# Nanobody design against delta-aminolevulinic acid dehydratase

Target sequence: MAQANYKEALLEAQLDEDEGADILMVKPAMPYLDIIKGLKDQSNLPIAAYHVSGEYAMLKAAAMNGWLDEKAVVLEALMSIRRAGASVILTYYAKQAAKWLQE

Starting nanobody, numbered sequentially along the chain: QVQLVQSGGGLVQAGGSLRLSCAASVRLFRIDLMGWYRQAPGKQRELVADILSNGIAFYADSGKGRFTISRDNAKNTVYLQMNRLKPEDTAVYYCHAIIEDRLLQEAWGQGTQVTVSS

Predicted starting complex, target first:
Amino acid sequence: MAQANYKEALLEAQLDEDEGADILMVKPAMPYLDIIKGLKDQSNLPIAAYHVSGEYAMLKAAAMNGWLDEKAVVLEALMSIRRAGASVILTYYAKQAAKWLQE
Amino acid sequence: QVQLVQSGGGLVQAGGSLRLSCAASVRLFRIDLMGWYRQAPGKQRELVADILSNGIAFYADSGKGRFTISRDNAKNTVYLQMNRLKPEDTAVYYCHAIIEDRLLQEAWGQGTQVTVSS
Repeated sequence: MAQANYKEALLEAQLDEDEGADILMVKPAMPYLDIIKGLKDQSNLPIAAYHVSGEYAMLKAAAMNGWLDEKAVVLEALMSIRRAGASVILTYYAKQAAKWLQE
Repeated sequence: QVQLVQSGGGLVQAGGSLRLSCAASVRLFRIDLMGWYRQAPGKQRELVADILSNGIAFYADSGKGRFTISRDNAKNTVYLQMNRLKPEDTAVYYCHAIIEDRLLQEAWGQGTQVTVSS
């Protein structure tokens, strides 16, 4: 889903739910936090948000260049997605984030 | 279920080179992220290098400048070329893959020992 119109995205999600979807997906995640929130408010279905390869690459590149603290910015991004209403986050950082959250 | 078959590894003197291979049971273009981790005794598994489906690669500081990750689509295999090896590179090396199939699915190779003697 890559819609610029908030209301259209919510309508499309409602139609998917009416057609029997068991999970709603927002992809990519960070540019669409408002859509995630809107879906969470509108639906009882779990919301999955996909932190896509481009979003992974942006954080990884900035961290490896020493511009940002990787742990800090990754956890901030994942928290933002969760706080918006996603109950499932698809991320290439999953294993690393799990280790960081245990520290 | 994605299977990852590793080969390569072994014993090498410091300054030497090894090439690790990882053949995938699915076409490489289906794999969103593939890479190599390593685990030394008593340490946590750590990222060495990974490569996105579009070919962009990232390297951990420990091997940057010495290690190269690459793909060969014809052989359906991902490689880690390790040059100028140091005793500190001694570890079990694991191939790793992440594939989107409704959700993200993850696969690990069986691991291969790399031992670098001084």

All structures and outcomes here are computed predictions, and none has been tested by experiment.

## 1. E100M

The binder's E100, in CDR3, forms a salt bridge with target K27 and rests against target Y50. What happens with methionine there?

Prediction: The variant ranks far worse and cannot be placed reliably on the target. Methionine has no charge to pair with K27, which probably matters. The starting design remains the current lead.

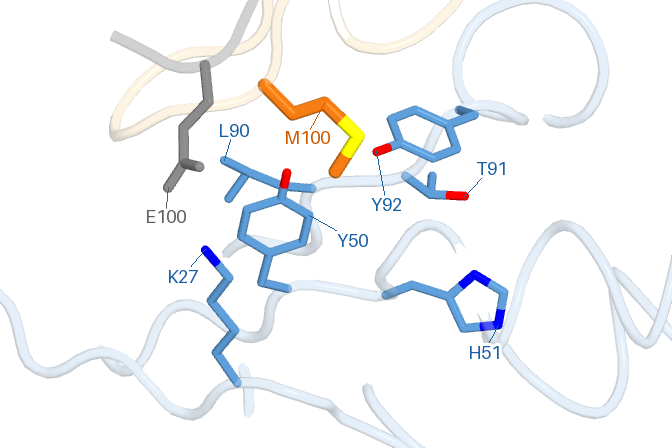
E100M near target K27, Y50 and Y92, with the old side chain gray, the new one orange and target residues blue. Only one of the repeated predictions is pictured each time, with dashes for its possible hydrogen bonds; the text counts only contacts that most of the models share.

## 2. D32P, L33V, L52D, F58L

In the binder's CDR1, D32 touches target Y92, and L33 meets Y56 and Y92. In CDR2, L52 grazes target S53, Y56 and A57, while F58 covers Y56, A57, K60, A61 and M64. How do four swaps here fare?

Prediction: The modelled interface deteriorates sharply, leaving no dependable binding arrangement. Smaller side chains at 33 and 58 may cover too little surface, but no single swap can be blamed.

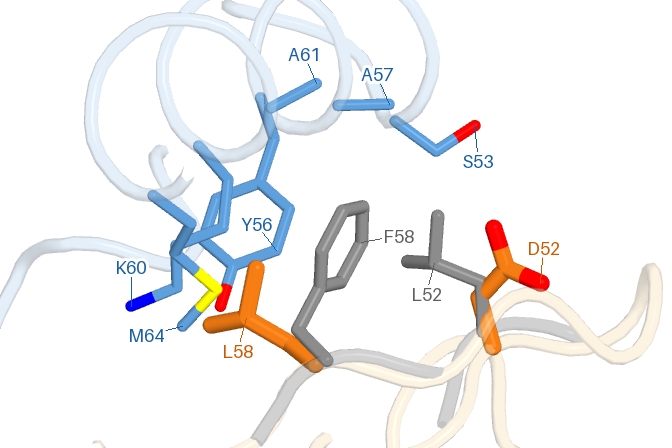
F58L and L52D on the earlier pose, by target Y56, A57 and M64.

## 3. L28S, I31D, L33K, L103W

The binder's L28 and I31, in CDR1, make no lasting contact. L33 meets target Y56 and Y92, and L103, in CDR3, touches L90. What does this combination do?

Prediction: It ranks better and becomes the current lead, with all four swaps carried forward. D31 hydrogen-bonds to target Y50, S53 and Y92, and to the S53 backbone. W103 spreads over target I23, M25, A48 and L90. K33 keeps both tyrosine contacts, and S28 stays uninvolved. The binder's D32 gains a backbone hydrogen bond to Y92 and L52 settles against A57, though D50 loses its bond to Y56. A carboxylate among hydroxyls and a broad ring on a hydrophobic patch both plausibly help.

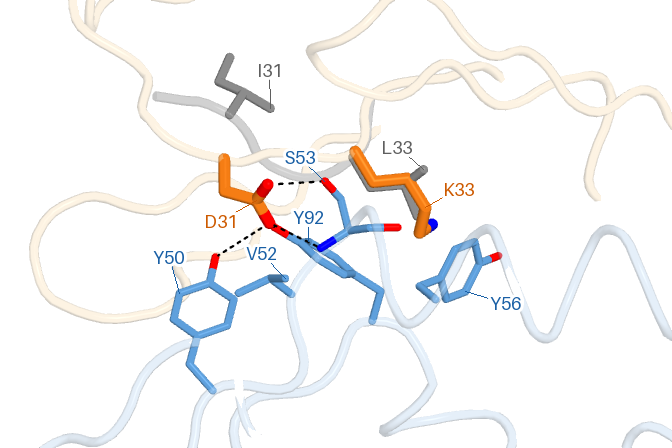
I31D and L33K by target Y50, S53, Y56 and Y92, with the old binder overlaid on the new pose.

## 4. K33E, L52Y, Y59H, E100F

The binder's K33 lies against target Y56 and Y92, and L52 against S53, Y56 and A57. Y59, in CDR2, brushes target M64, and E100 pairs with K27. What follows from replacing all four?

Prediction: The set is predicted to be strongly deleterious, with no trustworthy placement. Losing the K27 salt bridge could suffice, as step 1 suggests, though the other swaps may contribute.

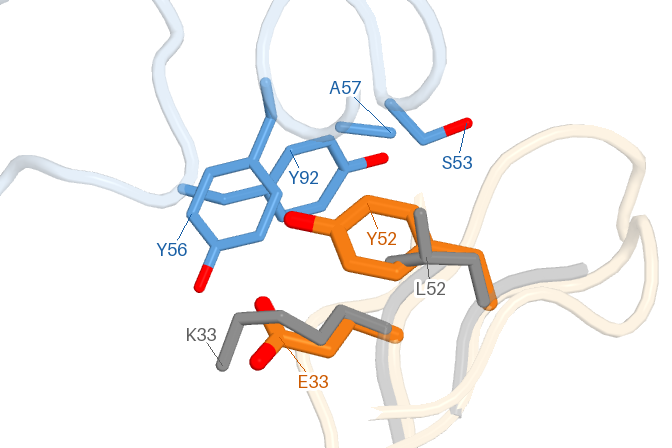
L52Y and K33E on the earlier pose, near target S53, Y56, A57 and Y92.

## 5. F58Q

The binder's F58 lies along a target helix, touching A57, K60, A61 and M64. How does glutamine compare?

Prediction: It ranks far worse, and the binder's position becomes uncertain. A polar amide is probably a poor substitute for a ring against two alanines, a methionine and a lysine's hydrocarbon stem.

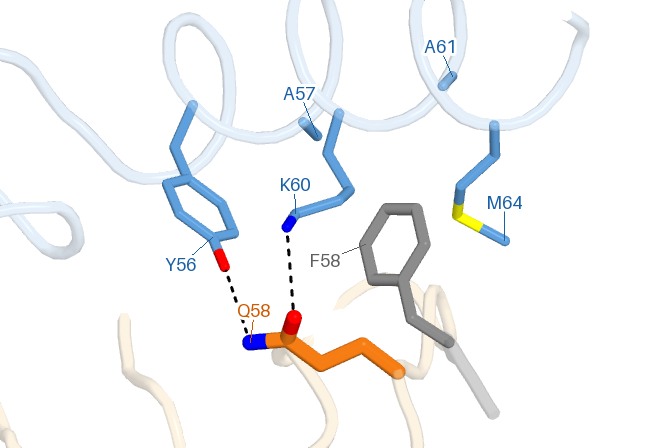
F58Q beside target A57, K60, A61 and M64.

## 6. D32T, L52E, L104M, E106S

The binder's D32 bonds through backbone to target Y92, and L52 touches S53, Y56 and A57. In CDR3, L104 nestles among target Y50, L90, T91 and Y92, while E106 forms a salt bridge with K95. What do these swaps bring?

Prediction: The modelled interface deteriorates greatly, and no credible complex emerges. Removing the charge that pairs with K95 and putting one beside A57 are both possible causes.

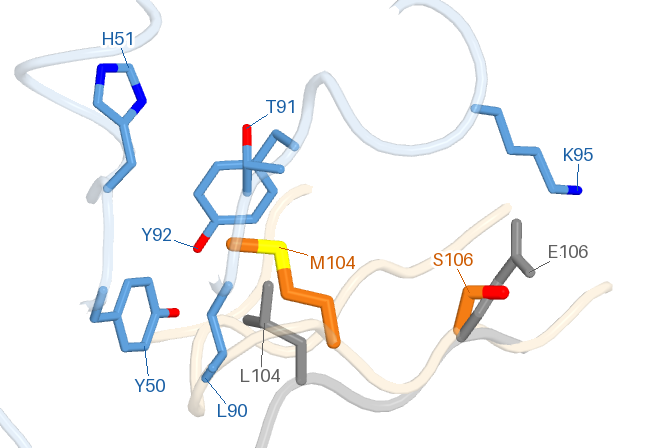
L104M and E106S on the earlier pose, near target Y50, L90, Y92 and K95.

## 7. Y59I, E100G, R102L, L104A

The binder's Y59 skims target M64, and R102, in CDR3, has no regular partner. E100 engages target K27 and Y50, and L104 contacts Y50, L90, T91 and Y92. How does this variant rank?

Prediction: Worse than the current lead. G100 loses the salt bridge, A104 reaches only L90, and I59 and L102 add nothing new. The binder's D31 bond to Y50 and E106 bridge to K95 also disappear. Gains elsewhere, including a D50 bond to target Y56, apparently cannot offset the trimmed CDR3 side chains.

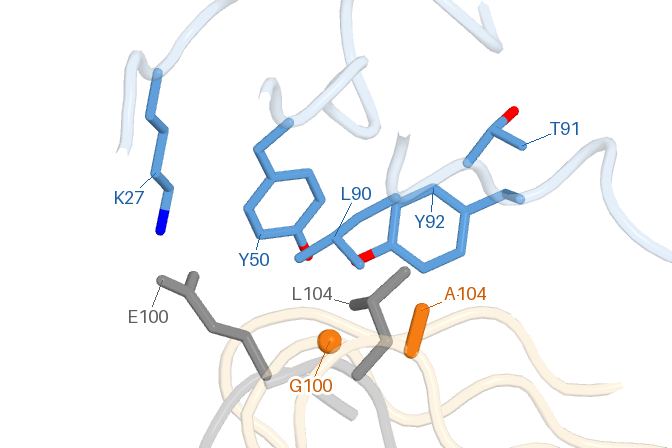
L104A and E100G near target K27, Y50, L90 and Y92.

## 8. D31V

The binder's D31 hydrogen-bonds to target Y50, S53 and Y92. What is the effect of valine alone?

Prediction: The swap is predicted to be deleterious. V31 makes no sustained contact, and the binder's D32 backbone bond to Y92 and L52 contact with A57 vanish, although E100 gains a bond to Y50. Valine's side chain cannot hydrogen-bond, so aspartate likely helps anchor this loop.

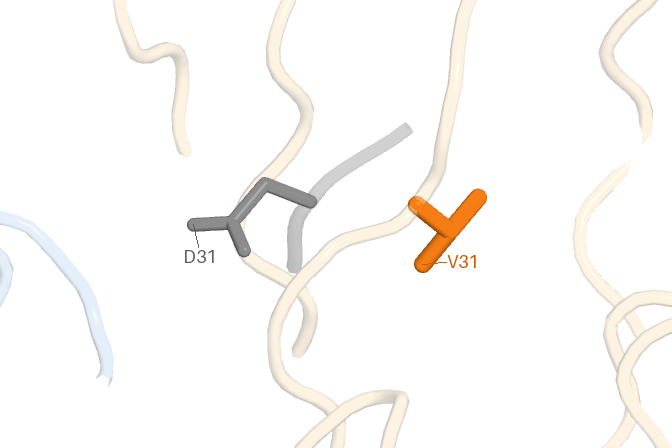
D31V, with the old binder overlaid on the new pose and no target residue near enough to draw.

## 9. L52Y, I98P

The binder's L52 sits against target S53, Y56 and A57, and I98, in CDR3, against Y92. What do tyrosine and proline do here?

Prediction: The pair ranks much worse and yields no reliable docking. Tyrosine may crowd the target helix, or proline may distort CDR3; this step cannot separate the two.

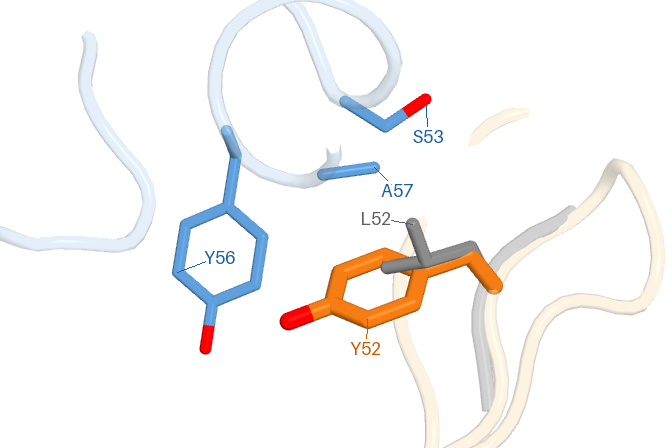
L52Y on the earlier pose, beside target S53, Y56 and A57.

## 10. R30L, D31N, D32L, L104I

The binder's R30, in CDR1, grazes target K27. D31 bonds to target Y50, S53 and Y92, D32 to Y92, and L104 fits between Y50, L90, T91 and Y92. What comes of changing them together?

Prediction: A large deterioration of the modelled interface, with the binder's placement unresolved. CDR1 loses three charges, and isoleucine branches differently from leucine; either change could disturb the fit around Y92.

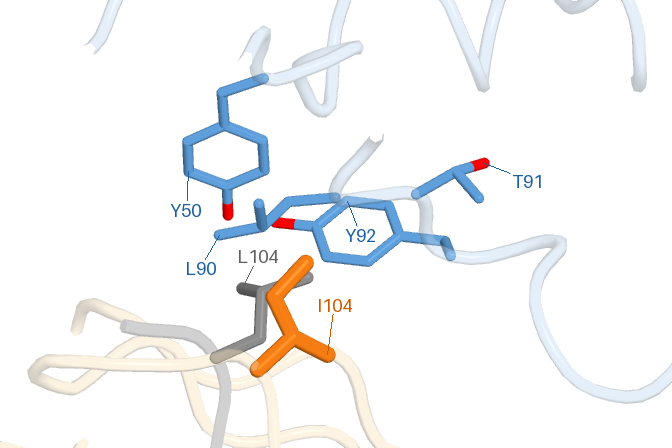
L104I among target Y50, L90, T91 and Y92.

## 11. D31V, K33L

The binder's D31 bonds to target Y50, S53 and Y92, while K33 leans on Y56 and Y92. How do hydrophobic residues at both positions fare?

Prediction: They rank worse. L33 keeps both tyrosines, but V31 disengages, and the binder's L52 loses its packing with S53 and Y56. Its D32 trades the backbone bond for other Y92 contacts, and D50 bonds to Y56 again. As in step 8, losing D31's network is a likely cause.

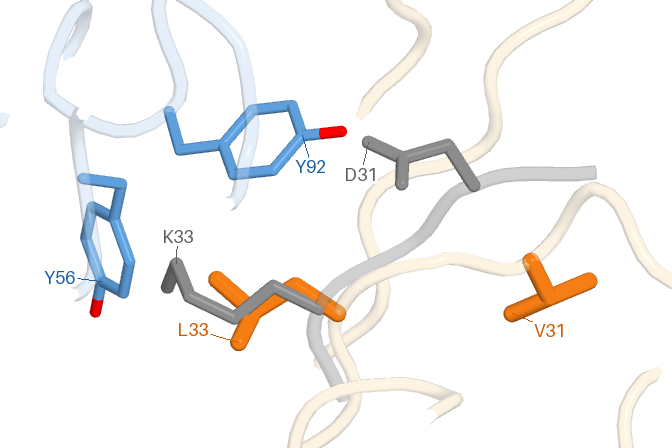
D31V and K33L near target Y56 and Y92, with the old binder overlaid on the new pose.

## 12. F58Y, I98D

The binder's F58 covers target A57, K60, A61 and M64, and I98 touches Y92. What happens when both become more polar?

Prediction: The change is predicted to be highly deleterious, and no convincing arrangement is found. The added hydroxyl may suit the helix face poorly, or the short aspartate may fail to cover Y92.

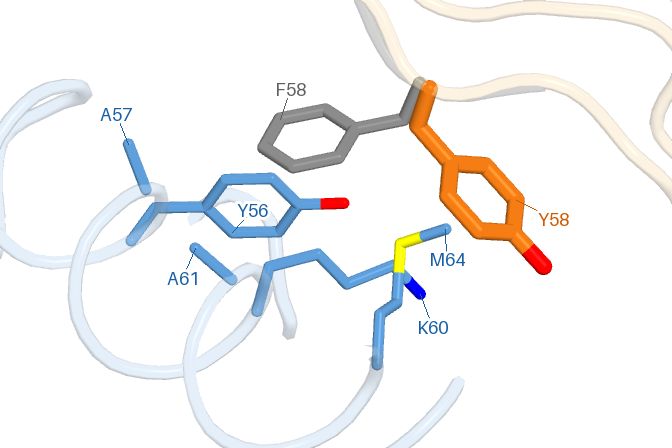
F58Y on the earlier pose, by target A57, K60, A61 and M64.

## 13. F29S

The binder's F29, in CDR1, has no consistent contact with the target. What does serine do there?

Prediction: The modelled interface improves, and F29S joins the current lead. S29 has no consistent contact either, so contacts do not explain the gain. An effect on loop shape is one possibility.

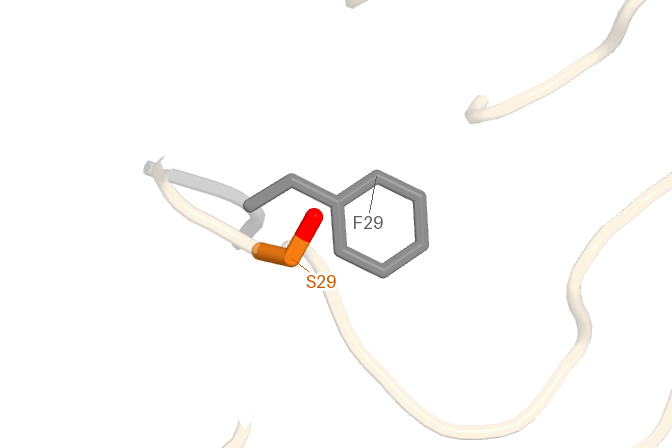
F29S, with no target residue near enough to draw.

## 14. N54S, I98E

The binder's N54, in CDR2, has no stable target partner, while I98 rests on target Y92. How does this pair compare with the current lead?

Prediction: It ranks better, and both swaps are carried forward. S54 remains unengaged, and E98 still rests on Y92, presumably through its hydrocarbon stem. No new contact accounts for the improvement, and neither swap can be credited alone.

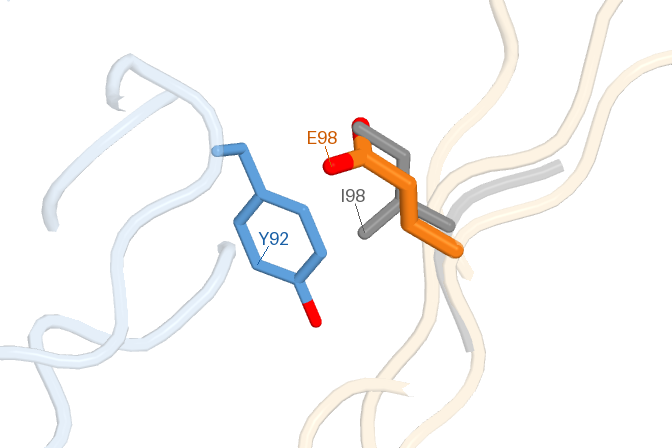
I98E beside target Y92.

## 15. D31V, K33L, I56V, E98I

The binder's D31 now touches target V52 as well as Y50, S53 and Y92. K33 meets target Y56 and Y92, I56 in CDR2 brushes A57, and E98 contacts Y92. What do these four swaps yield?

Prediction: The variant ranks far worse. L33 and I98 retain their tyrosine contacts, but V31 and V56 hold none steadily. The binder's D32 and D50 rearrange their contacts as in step 11, and L52 loses packing with A57. The missing D31 bonds probably explain part of the drop.

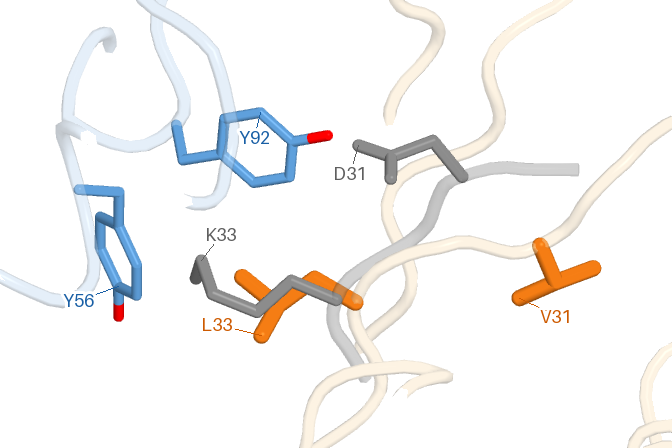
D31V and K33L by target Y56 and Y92, with the old binder superimposed on the new pose.

## 16. F58Q

The binder's F58 still covers target A57, K60, A61 and M64. How does glutamine fare with S29, S54 and E98 present?

Prediction: It ranks worse, though less severely than in step 5. Q58 hydrogen-bonds to target Y56 but gives up the ring's packing. One polar bond seems insufficient to replace that broad nonpolar contact.

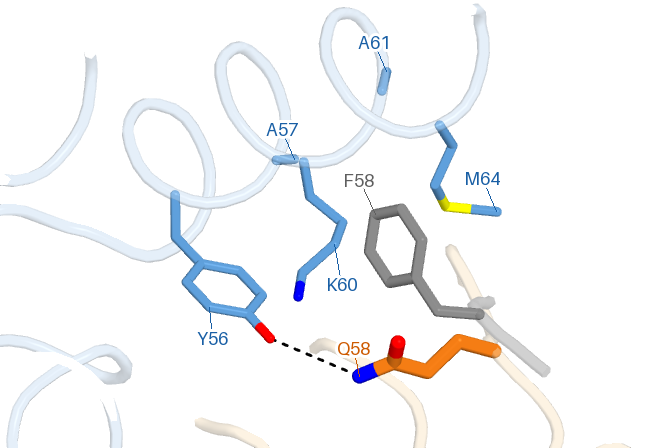
F58Q near target Y56, A57, K60, A61 and M64.

## 17. D31N, D32E, R102T, E106G

The binder's D31 bonds to target S53 and Y92, and D32 to Y92. R102 just reaches target M25, and E106 pairs with K95. What is their combined replacement worth?

Prediction: The modelled interface deteriorates severely, with no dependable placement. Neutralizing position 31 and removing the K95 salt bridge may both matter, but neither is isolated here.

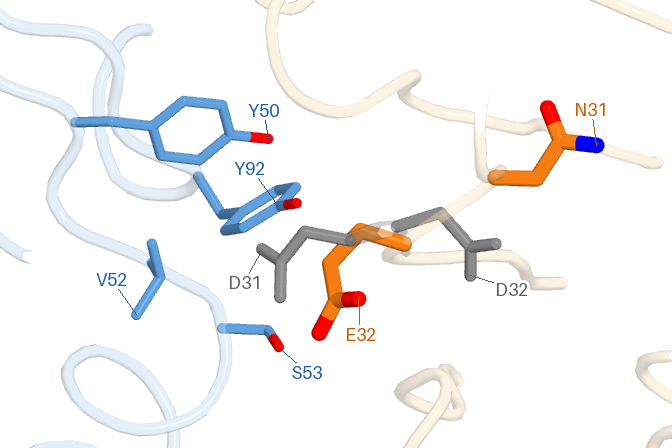
D31N and D32E on the earlier pose, near target Y50, V52, S53 and Y92.

## 18. D31V, H96Q

The binder's D31 engages target Y50, V52, S53 and Y92, whereas H96, in CDR3, makes no lasting contact. What results from swapping both?

Prediction: The pair is predicted to be strongly deleterious. Neither new residue holds the target. The binder's D32 backbone bond and L52 packing on A57 are lost, despite new bonds from D32 to Y92 and D50 to Y56. This again points to position 31, though H96Q may contribute indirectly.

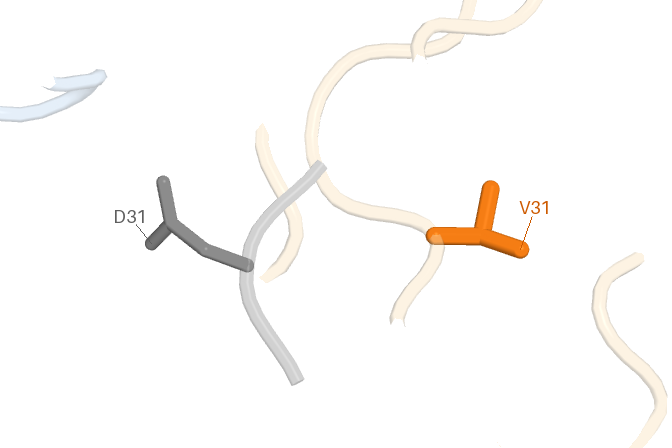
D31V, with the old binder superimposed on the new pose and no target residue within drawing range.

## 19. K33L

The binder's K33 lies against target Y56 and Y92. What does leucine do on its own?

Prediction: It ranks worse, so K33 stays. L33 touches the same tyrosines, leaving the difference unexplained by contacts. Lysine's charge might interact favorably with the aromatic rings or nearby acidic binder residues.

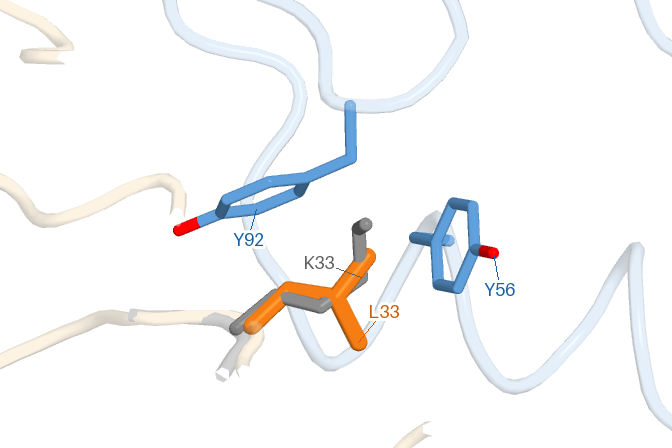
K33L beside target Y56 and Y92.

## What the predictions favor

The best design comes from step 14 and carries L28S, F29S, I31D, L33K, N54S, I98E and L103W. It ranks far better than the start, with moderate confidence in its predicted interface.

Final sequence: QVQLVQSGGGLVQAGGSLRLSCAASVRSSRDDKMGWYRQAPGKQRELVADILSSGIAFYADSGKGRFTISRDNAKNTVYLQMNRLKPEDTAVYYCHAEIEDRWLQEAWGQGTQVTVSS

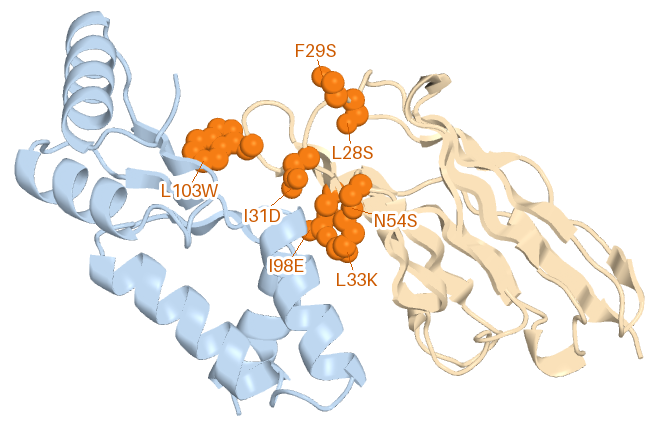
The final complex, with the target pale blue, the binder pale orange and side chains that differ from the start as orange spheres.

The predictions favor a binder that surrounds target Y92, using D31, D32, K33, E98 and L104. Aspartate at 31 suits the neighboring hydroxyls, and lysine outranks leucine at 33. Acidic residues at binder positions 100 and 106 pair with target K27 and K95, with firmer evidence for 100.

Nonpolar contacts complete the modelled interface. Phenylalanine at 58 and leucine at 52 cover the target helix, while tryptophan at 103 and leucine at 104 cover the strands around L90. Support for 52, 103 and 104 comes only from combined swaps. Serine is favored at 29 for reasons the contacts leave open.

The predictions argue against valine at 31, leucine at 33, glutamine at 58 and removing the charge at 100.